Researcher: The target is a Bacteroidota type I restriction enzyme R protein N-terminal domain-containing protein.

Target sequence: MKETLYDPVRRRVVVATPEEKVRQGFIHTLLKQGYPLSAIQVEYKVGRGRFDVAVLKQDGSLWLLAECKASSTAAAESQWLRTWAQLRRYAQALPPVHHWVVVWGSHVWCWKADTGQLLEALPPYPA

Starting nanobody binder, numbered sequentially: DVQLVESGGGLVQPGGSLRLSCAASESTLSKYFMAWYRQGPGEQRELVAVITTEGKTGYADSVKGRFTISRDNAKNMVYLLMSNLRPEDTAVYYCNRLLAPPWGQGTQVTVSS

Modeller: All structures and binding effects here are computed estimates that only experiments could confirm.

Researcher: Will Val50→Tyr/Gly58→Asn/Tyr59→His in CDR2 let the binder engage the target more strongly?

Modeller: No, far less strongly, by prediction. In the baseline, Val50 rests against target Trp84, while Gly58 and Tyr59 only graze target Glu77 and Leu81. The variant has no reliable pose, and no single mutation can be blamed.

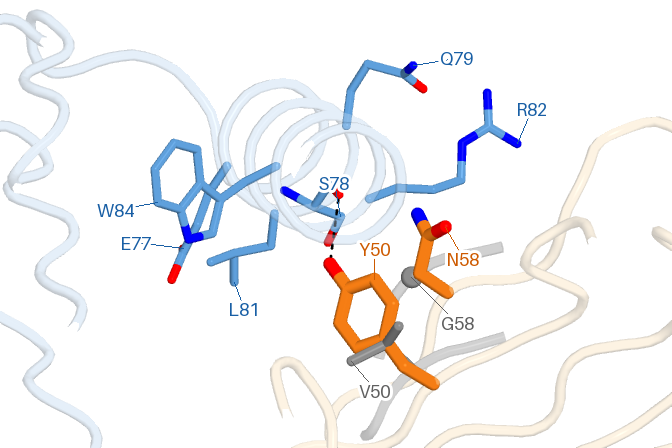
Val50→Tyr/Gly58→Asn near target Glu77, Leu81 and Trp84, with old side chains gray, new ones orange and target residues blue. Each close-up shows one of several predicted models, with close polar atoms joined by dashes; only those that persist from model to model count as bonds in the text.

Researcher: Is Tyr32→Trp/Tyr59→Trp/Arg97→His deleterious to binding?

Modeller: Yes, severely so in the prediction. Tyr32 in CDR1 normally lies against target Gly116 and Gln117, and Arg97 in CDR3 hydrogen-bonds to target Arg88 and Thr115. Changing both may disturb the grip on that target loop, but the new placement is uncertain.

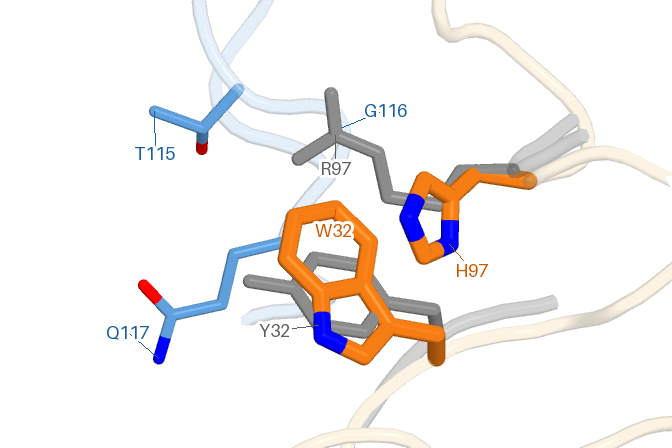
Tyr32→Trp/Arg97→His beside target Thr115, Gly116 and Gln117.

Researcher: Does Thr52→Tyr in CDR2 leave binding better or worse than the baseline?

Modeller: Worse, as modelled. Thr52 only brushes target Trp80, and this design has no dependable pose, so contacts don't explain the loss.

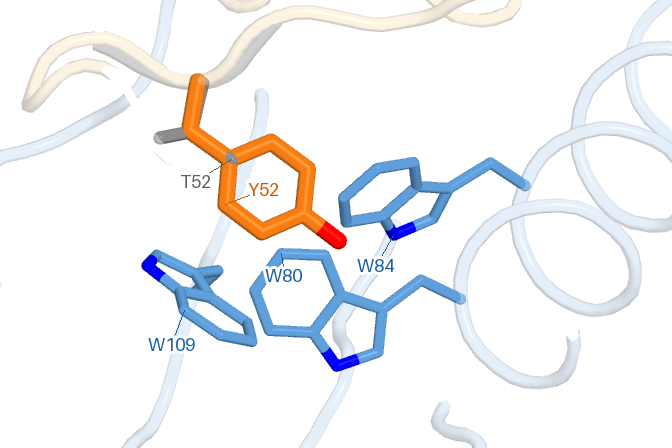
Thr52→Tyr overlaid on the baseline pose, near target Trp80, Trp84 and Trp109.

Researcher: Does Gly58→Gln make the binder stick better?

Modeller: No, predicted binding stays roughly where it was. Glutamine reaches target Glu77 and Trp80, and binder Leu99 picks up target Arg88, but extra contact alone apparently isn't enough. The baseline keeps glycine.

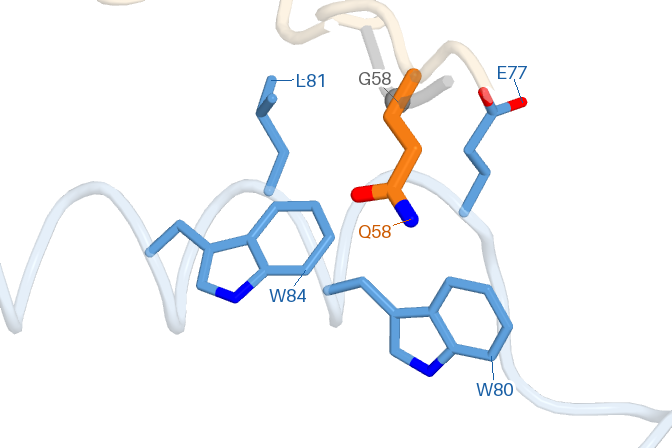
Gly58→Gln facing target Glu77, Trp80, Leu81 and Trp84.

Researcher: Tell me whether Tyr59→Phe/Arg97→Asp/Ala100→Tyr affects binding.

Modeller: It seems to: predicted binding weakens. Arg97 and Ala100 both hydrogen-bond to target Arg88 through their backbones. Reversing one's charge and enlarging the other might unsettle CDR3, though there is no trustworthy pose to show it.

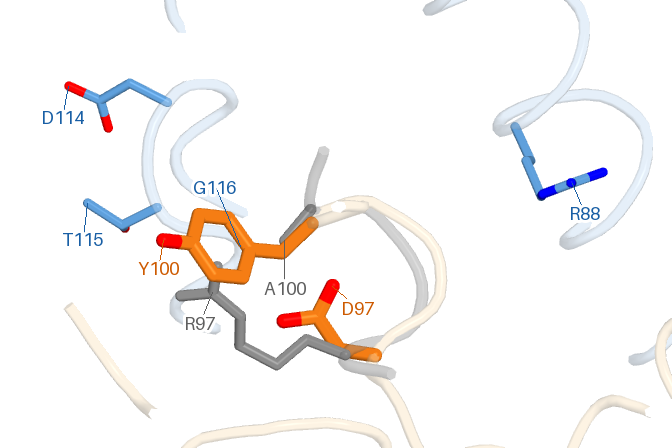
Arg97→Asp/Ala100→Tyr near target Arg88, Asp114 and Thr115.

Researcher: Will Thr53→Met in CDR2 give stronger engagement?

Modeller: No, the prediction is much weaker, with no clear placement. Thr53 makes only glancing contact with target Leu118, so its small, branched side chain may matter more for the binder's loop shape.

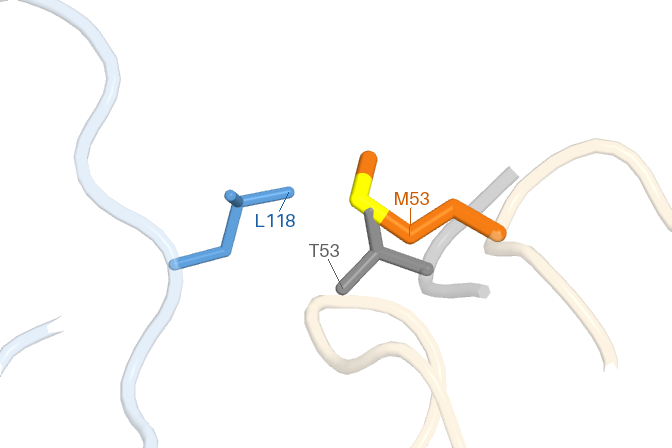
Thr53→Met beside target Leu118.

Researcher: Is Leu99→Tyr in CDR3 deleterious?

Modeller: Yes, it is expected to be very damaging. Leu99 nestles among target Leu87, Trp100 and Trp111. A rigid ring with a polar tip probably fits that hydrophobic pocket poorly, although the variant's pose is unresolved.

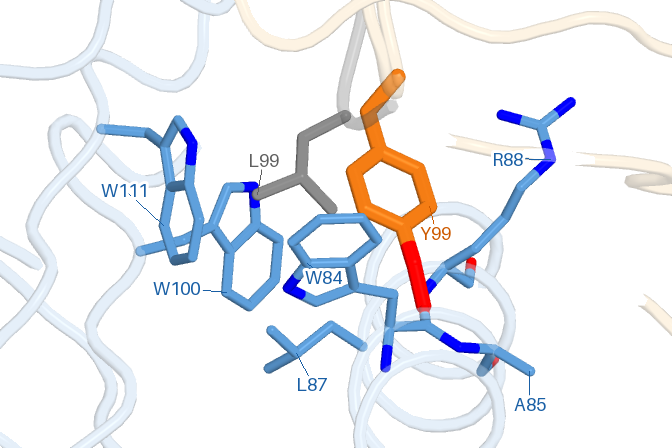
Leu99→Tyr among target Trp84, Leu87, Trp100 and Trp111.

Researcher: Does Thr53→Tyr leave binding better or worse?

Modeller: Far worse, by prediction, again without a credible pose. Both methionine and tyrosine fare badly here, suggesting little tolerance for bulk next to target Leu118.

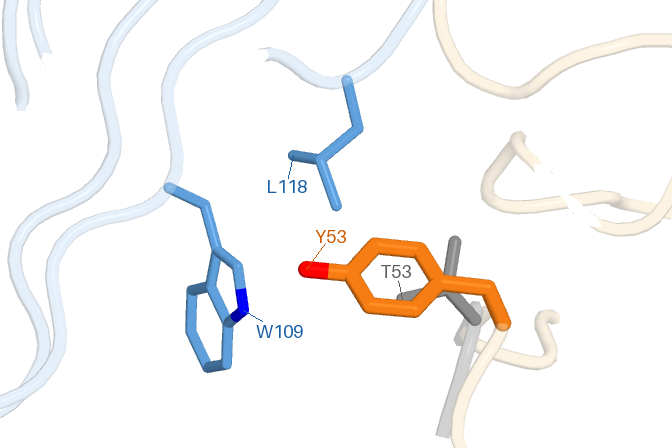
Thr53→Tyr overlaid on the baseline pose, near target Trp109 and Leu118.

Researcher: Does Pro101→Gly in CDR3 make the binder stick better?

Modeller: Yes, it improves predicted binding. Proline hardly reaches target Arg88 and Asp114, whereas glycine forms a backbone hydrogen bond to Arg88. Removing the ring probably frees the loop to turn toward the arginine. This design becomes the baseline.

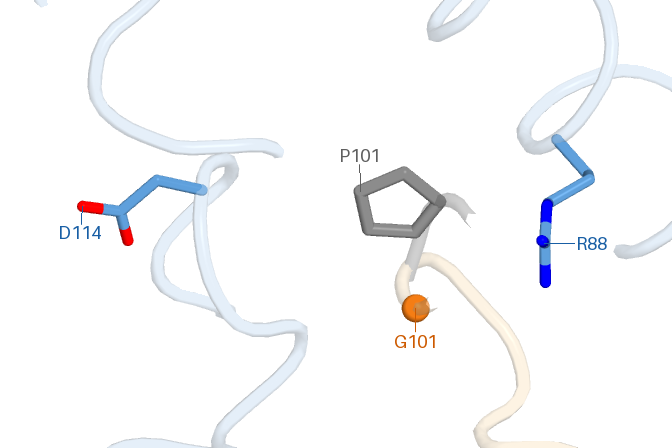
Pro101→Gly near target Arg88 and Asp114.

Researcher: Does Leu98→Gly, also in CDR3, affect binding?

Modeller: It seems to: modelled binding weakens. Glycine keeps the backbone bond to target Arg88 but gives up the packing on target Trp84. Binder Arg97 also loses its bond to Arg88, so the leucine may brace the loop. New contacts from binder Phe33 and Val50 to target Trp80 don't compensate.

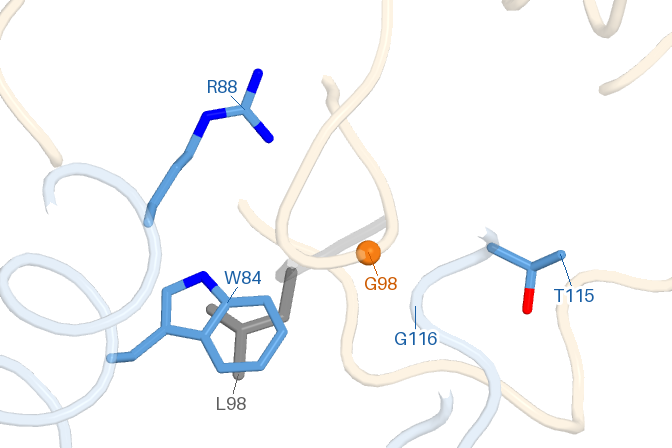
Leu98→Gly near target Trp84 and Arg88.

Researcher: Will Glu54→Lys/Leu99→Phe/Gly101→Pro let the binder engage more strongly?

Modeller: No, less strongly, as computed. Position 54 stays clear of the target, and Phe99 still meets target Trp100 and Trp111. However, binder positions 97, 98 and 101 all lose their backbone bonds to target Arg88. Restoring proline plausibly contributes, but phenylalanine may too.

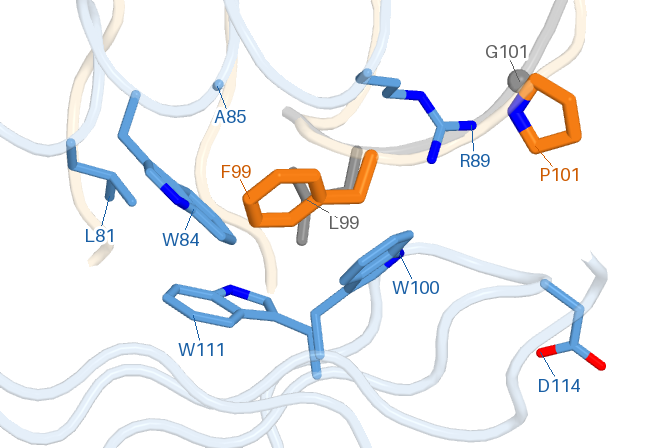
Leu99→Phe/Gly101→Pro near target Trp84, Trp100, Trp111 and Asp114.

Researcher: Is Arg97→Leu deleterious?

Modeller: No, it is predicted to be neutral. Leucine loses the hydrogen bond to target Thr115 but keeps the backbone bond to target Arg88. New bonds, from binder Asp61 to target Ser78 and binder Asn96 to Arg88, may offset the loss. The positive charge looks dispensable, though the baseline keeps arginine.

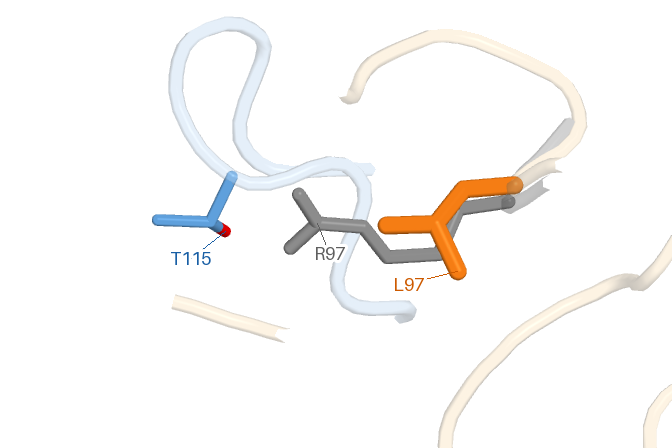
Arg97→Leu beside target Thr115.

Researcher: Is binding better or worse with Tyr32→His/Phe33→Tyr/Val50→Ala?

Modeller: Much worse in the model, with no settled pose. Phe33 in CDR1 normally contacts target Trp84, Trp109, Trp111 and Leu118, and Val50 covers target Leu81 and Trp84. Adding polarity and trimming a side chain could spoil this hydrophobic fit, but the effects can't be separated.

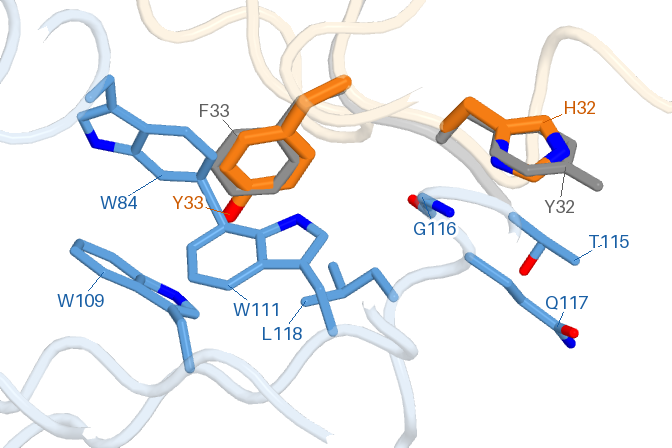
Tyr32→His/Phe33→Tyr near target Trp109, Trp111, Gln117 and Leu118.

Researcher: Does Leu99→Ser make the binder stick better?

Modeller: No, it makes predicted binding far worse and leaves the pose uncertain. Small, polar serine presumably can't fill the pocket at target Trp100 and Trp111. Taken with tyrosine, this suggests that both size and hydrophobicity matter.

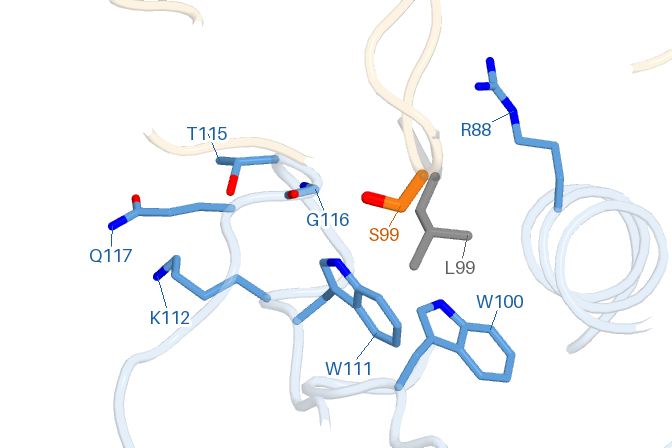
Leu99→Ser overlaid on the baseline pose, near target Trp100 and Trp111.

Researcher: Tell me whether Gly58→Lys affects binding.

Modeller: It seems to: computed binding improves. Glycine only skims target Leu81, whereas lysine stretches along target Glu77, Trp80, Leu81 and Trp84. Binder Ala100 gains a backbone bond to target Arg88, while binder Leu47 loses contact with Trp84. Since glutamine made no difference earlier, the longer chain or positive charge near Glu77 may count. Lys58 joins the baseline.

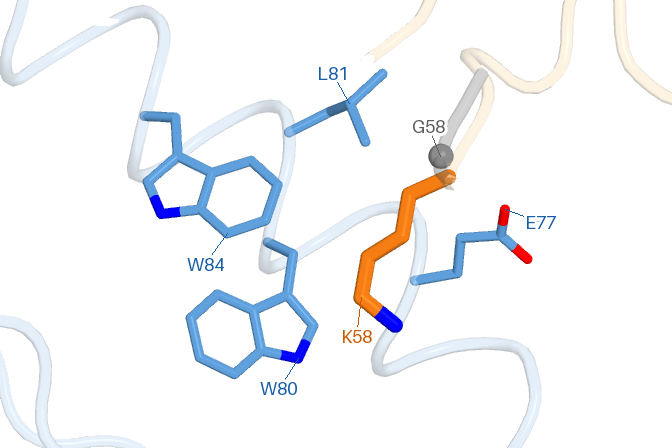
Gly58→Lys facing target Glu77, Trp80, Leu81 and Trp84.

Researcher: Will Thr52→Tyr/Arg97→Asn/Leu99→Ile give stronger engagement?

Modeller: Yes, stronger, by prediction, and all three carry forward. Unlike threonine, Tyr52 hydrogen-bonds to target Glu77 and leans on target Trp109. Asn97 preserves the bonds to target Arg88 and Thr115. Ile99 keeps target Trp111 and trades target Trp100 for Trp84 and Gly116, while binder Lys58 leaves Trp84. Tyrosine alone scored as a loss earlier, so its value apparently depends on the surrounding mutations.

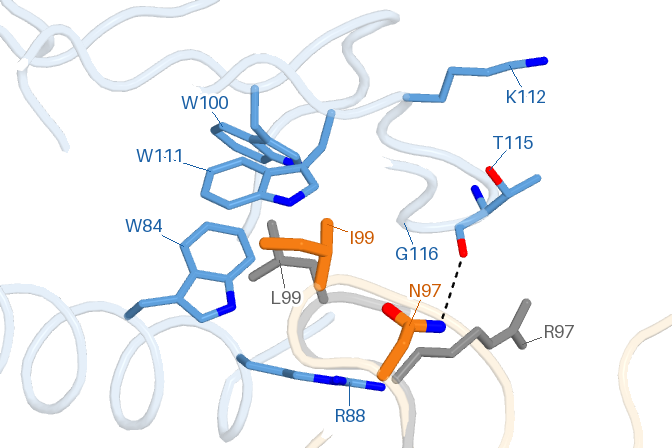
Arg97→Asn/Leu99→Ile near target Trp84, Arg88, Trp111 and Thr115.

Researcher: Is Tyr52→Phe deleterious?

Modeller: Yes, the model finds it so. Phenylalanine still touches target Trp109 and adds target Trp84, but cannot hydrogen-bond to target Glu77. Only the hydroxyl differs, so that bond probably matters in this baseline.

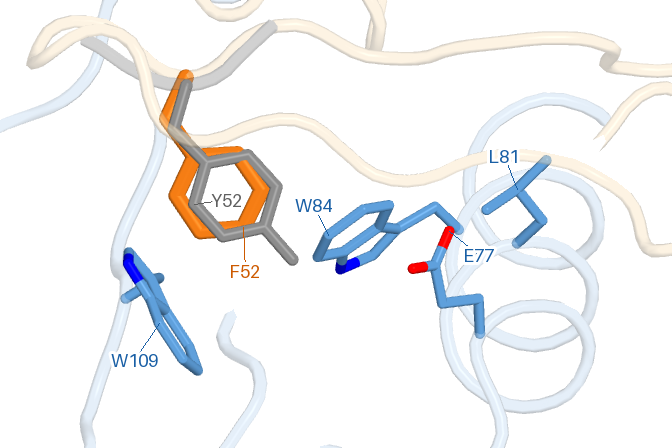
Tyr52→Phe near target Glu77, Trp84 and Trp109.

Researcher: Does Phe33→Met/Ile99→Met/Ala100→Asp leave binding better or worse?

Modeller: Far worse, as predicted, with no convincing pose. Flexible methionines replace both side chains that meet target Trp111, and aspartate adds negative charge near target Asp114. Any of these could contribute.

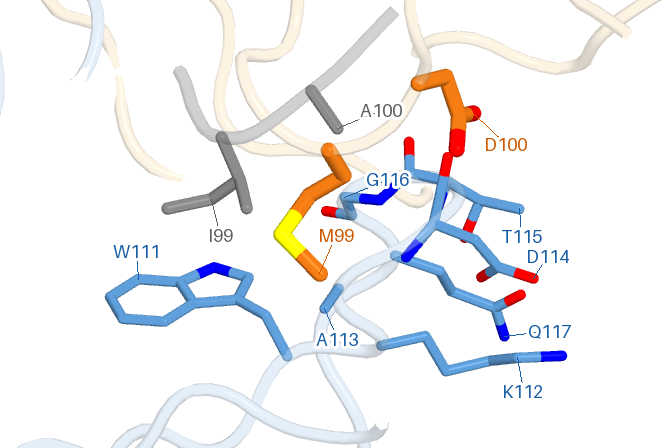
Ile99→Met/Ala100→Asp overlaid on the baseline pose, near target Trp111, Asp114 and Thr115.

Researcher: Does Tyr52→Thr/Leu98→Gly/Ile99→Phe make the binder stick better?

Modeller: No, predicted binding falls sharply. Thr52 loses target Glu77 and Trp109, and Gly98 gives up leucine's hold on target Leu81 and Trp84. Phe99 reaches more of the pocket, adding target Leu87 and Trp100, yet binder positions 97, 98, 100 and 101 all lose their backbone bonds to target Arg88. Broader packing apparently cannot replace those interactions.

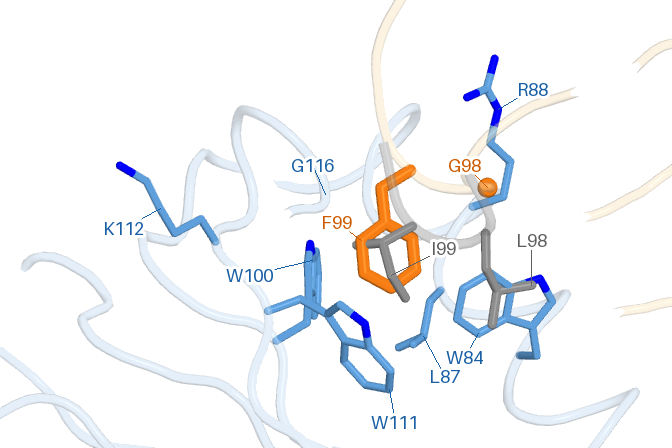
Leu98→Gly/Ile99→Phe near target Trp84, Leu87, Arg88 and Trp100.

Researcher: Which design is best overall?

Modeller: The one carrying Thr52→Tyr/Gly58→Lys/Arg97→Asn/Leu99→Ile/Pro101→Gly. It has a confidently modelled interface and is predicted to bind far better than the start.

Final sequence: DVQLVESGGGLVQPGGSLRLSCAASESTLSKYFMAWYRQGPGEQRELVAVIYTEGKTKYADSVKGRFTISRDNAKNMVYLLMSNLRPEDTAVYYCNNLIAGPWGQGTQVTVSS

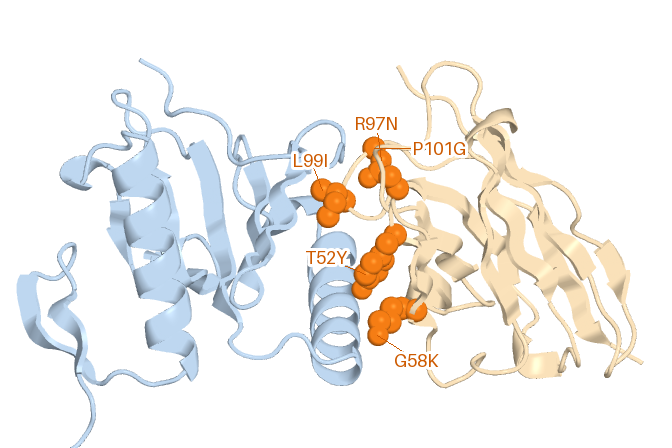
The final complex, with the target pale blue, the binder pale orange and side chains that differ from the start as orange spheres.

Researcher: What does this target want from a binder?

Modeller: The predictions favor a CDR3 that wraps target Arg88 in backbone hydrogen bonds, from binder positions 97, 98, 100 and 101, with glycine at 101. Framework Tyr37 and Trp103 also meet that arginine. The side chain at 97 has some latitude.

They also favor a close hydrophobic fit: binder Leu98 on target Leu81 and Trp84, isoleucine or leucine at 99 against target Trp111, and binder Phe33 on target Trp109, Trp111 and Leu118. Binder Lys31 pairs its backbone with Leu118, while Tyr32 lies along the adjoining loop.

Around target Glu77, they favor hydrogen-bond donors and positive charge: binder Tyr52 in the final context, Lys56 forming a salt bridge, and Lys58 bonding to the nearby backbone of target Ala74.

They argue against bulk at binder position 53, glycine at 98, serine or tyrosine at 99, proline at 101, and any extra packing that costs the backbone bonds to target Arg88.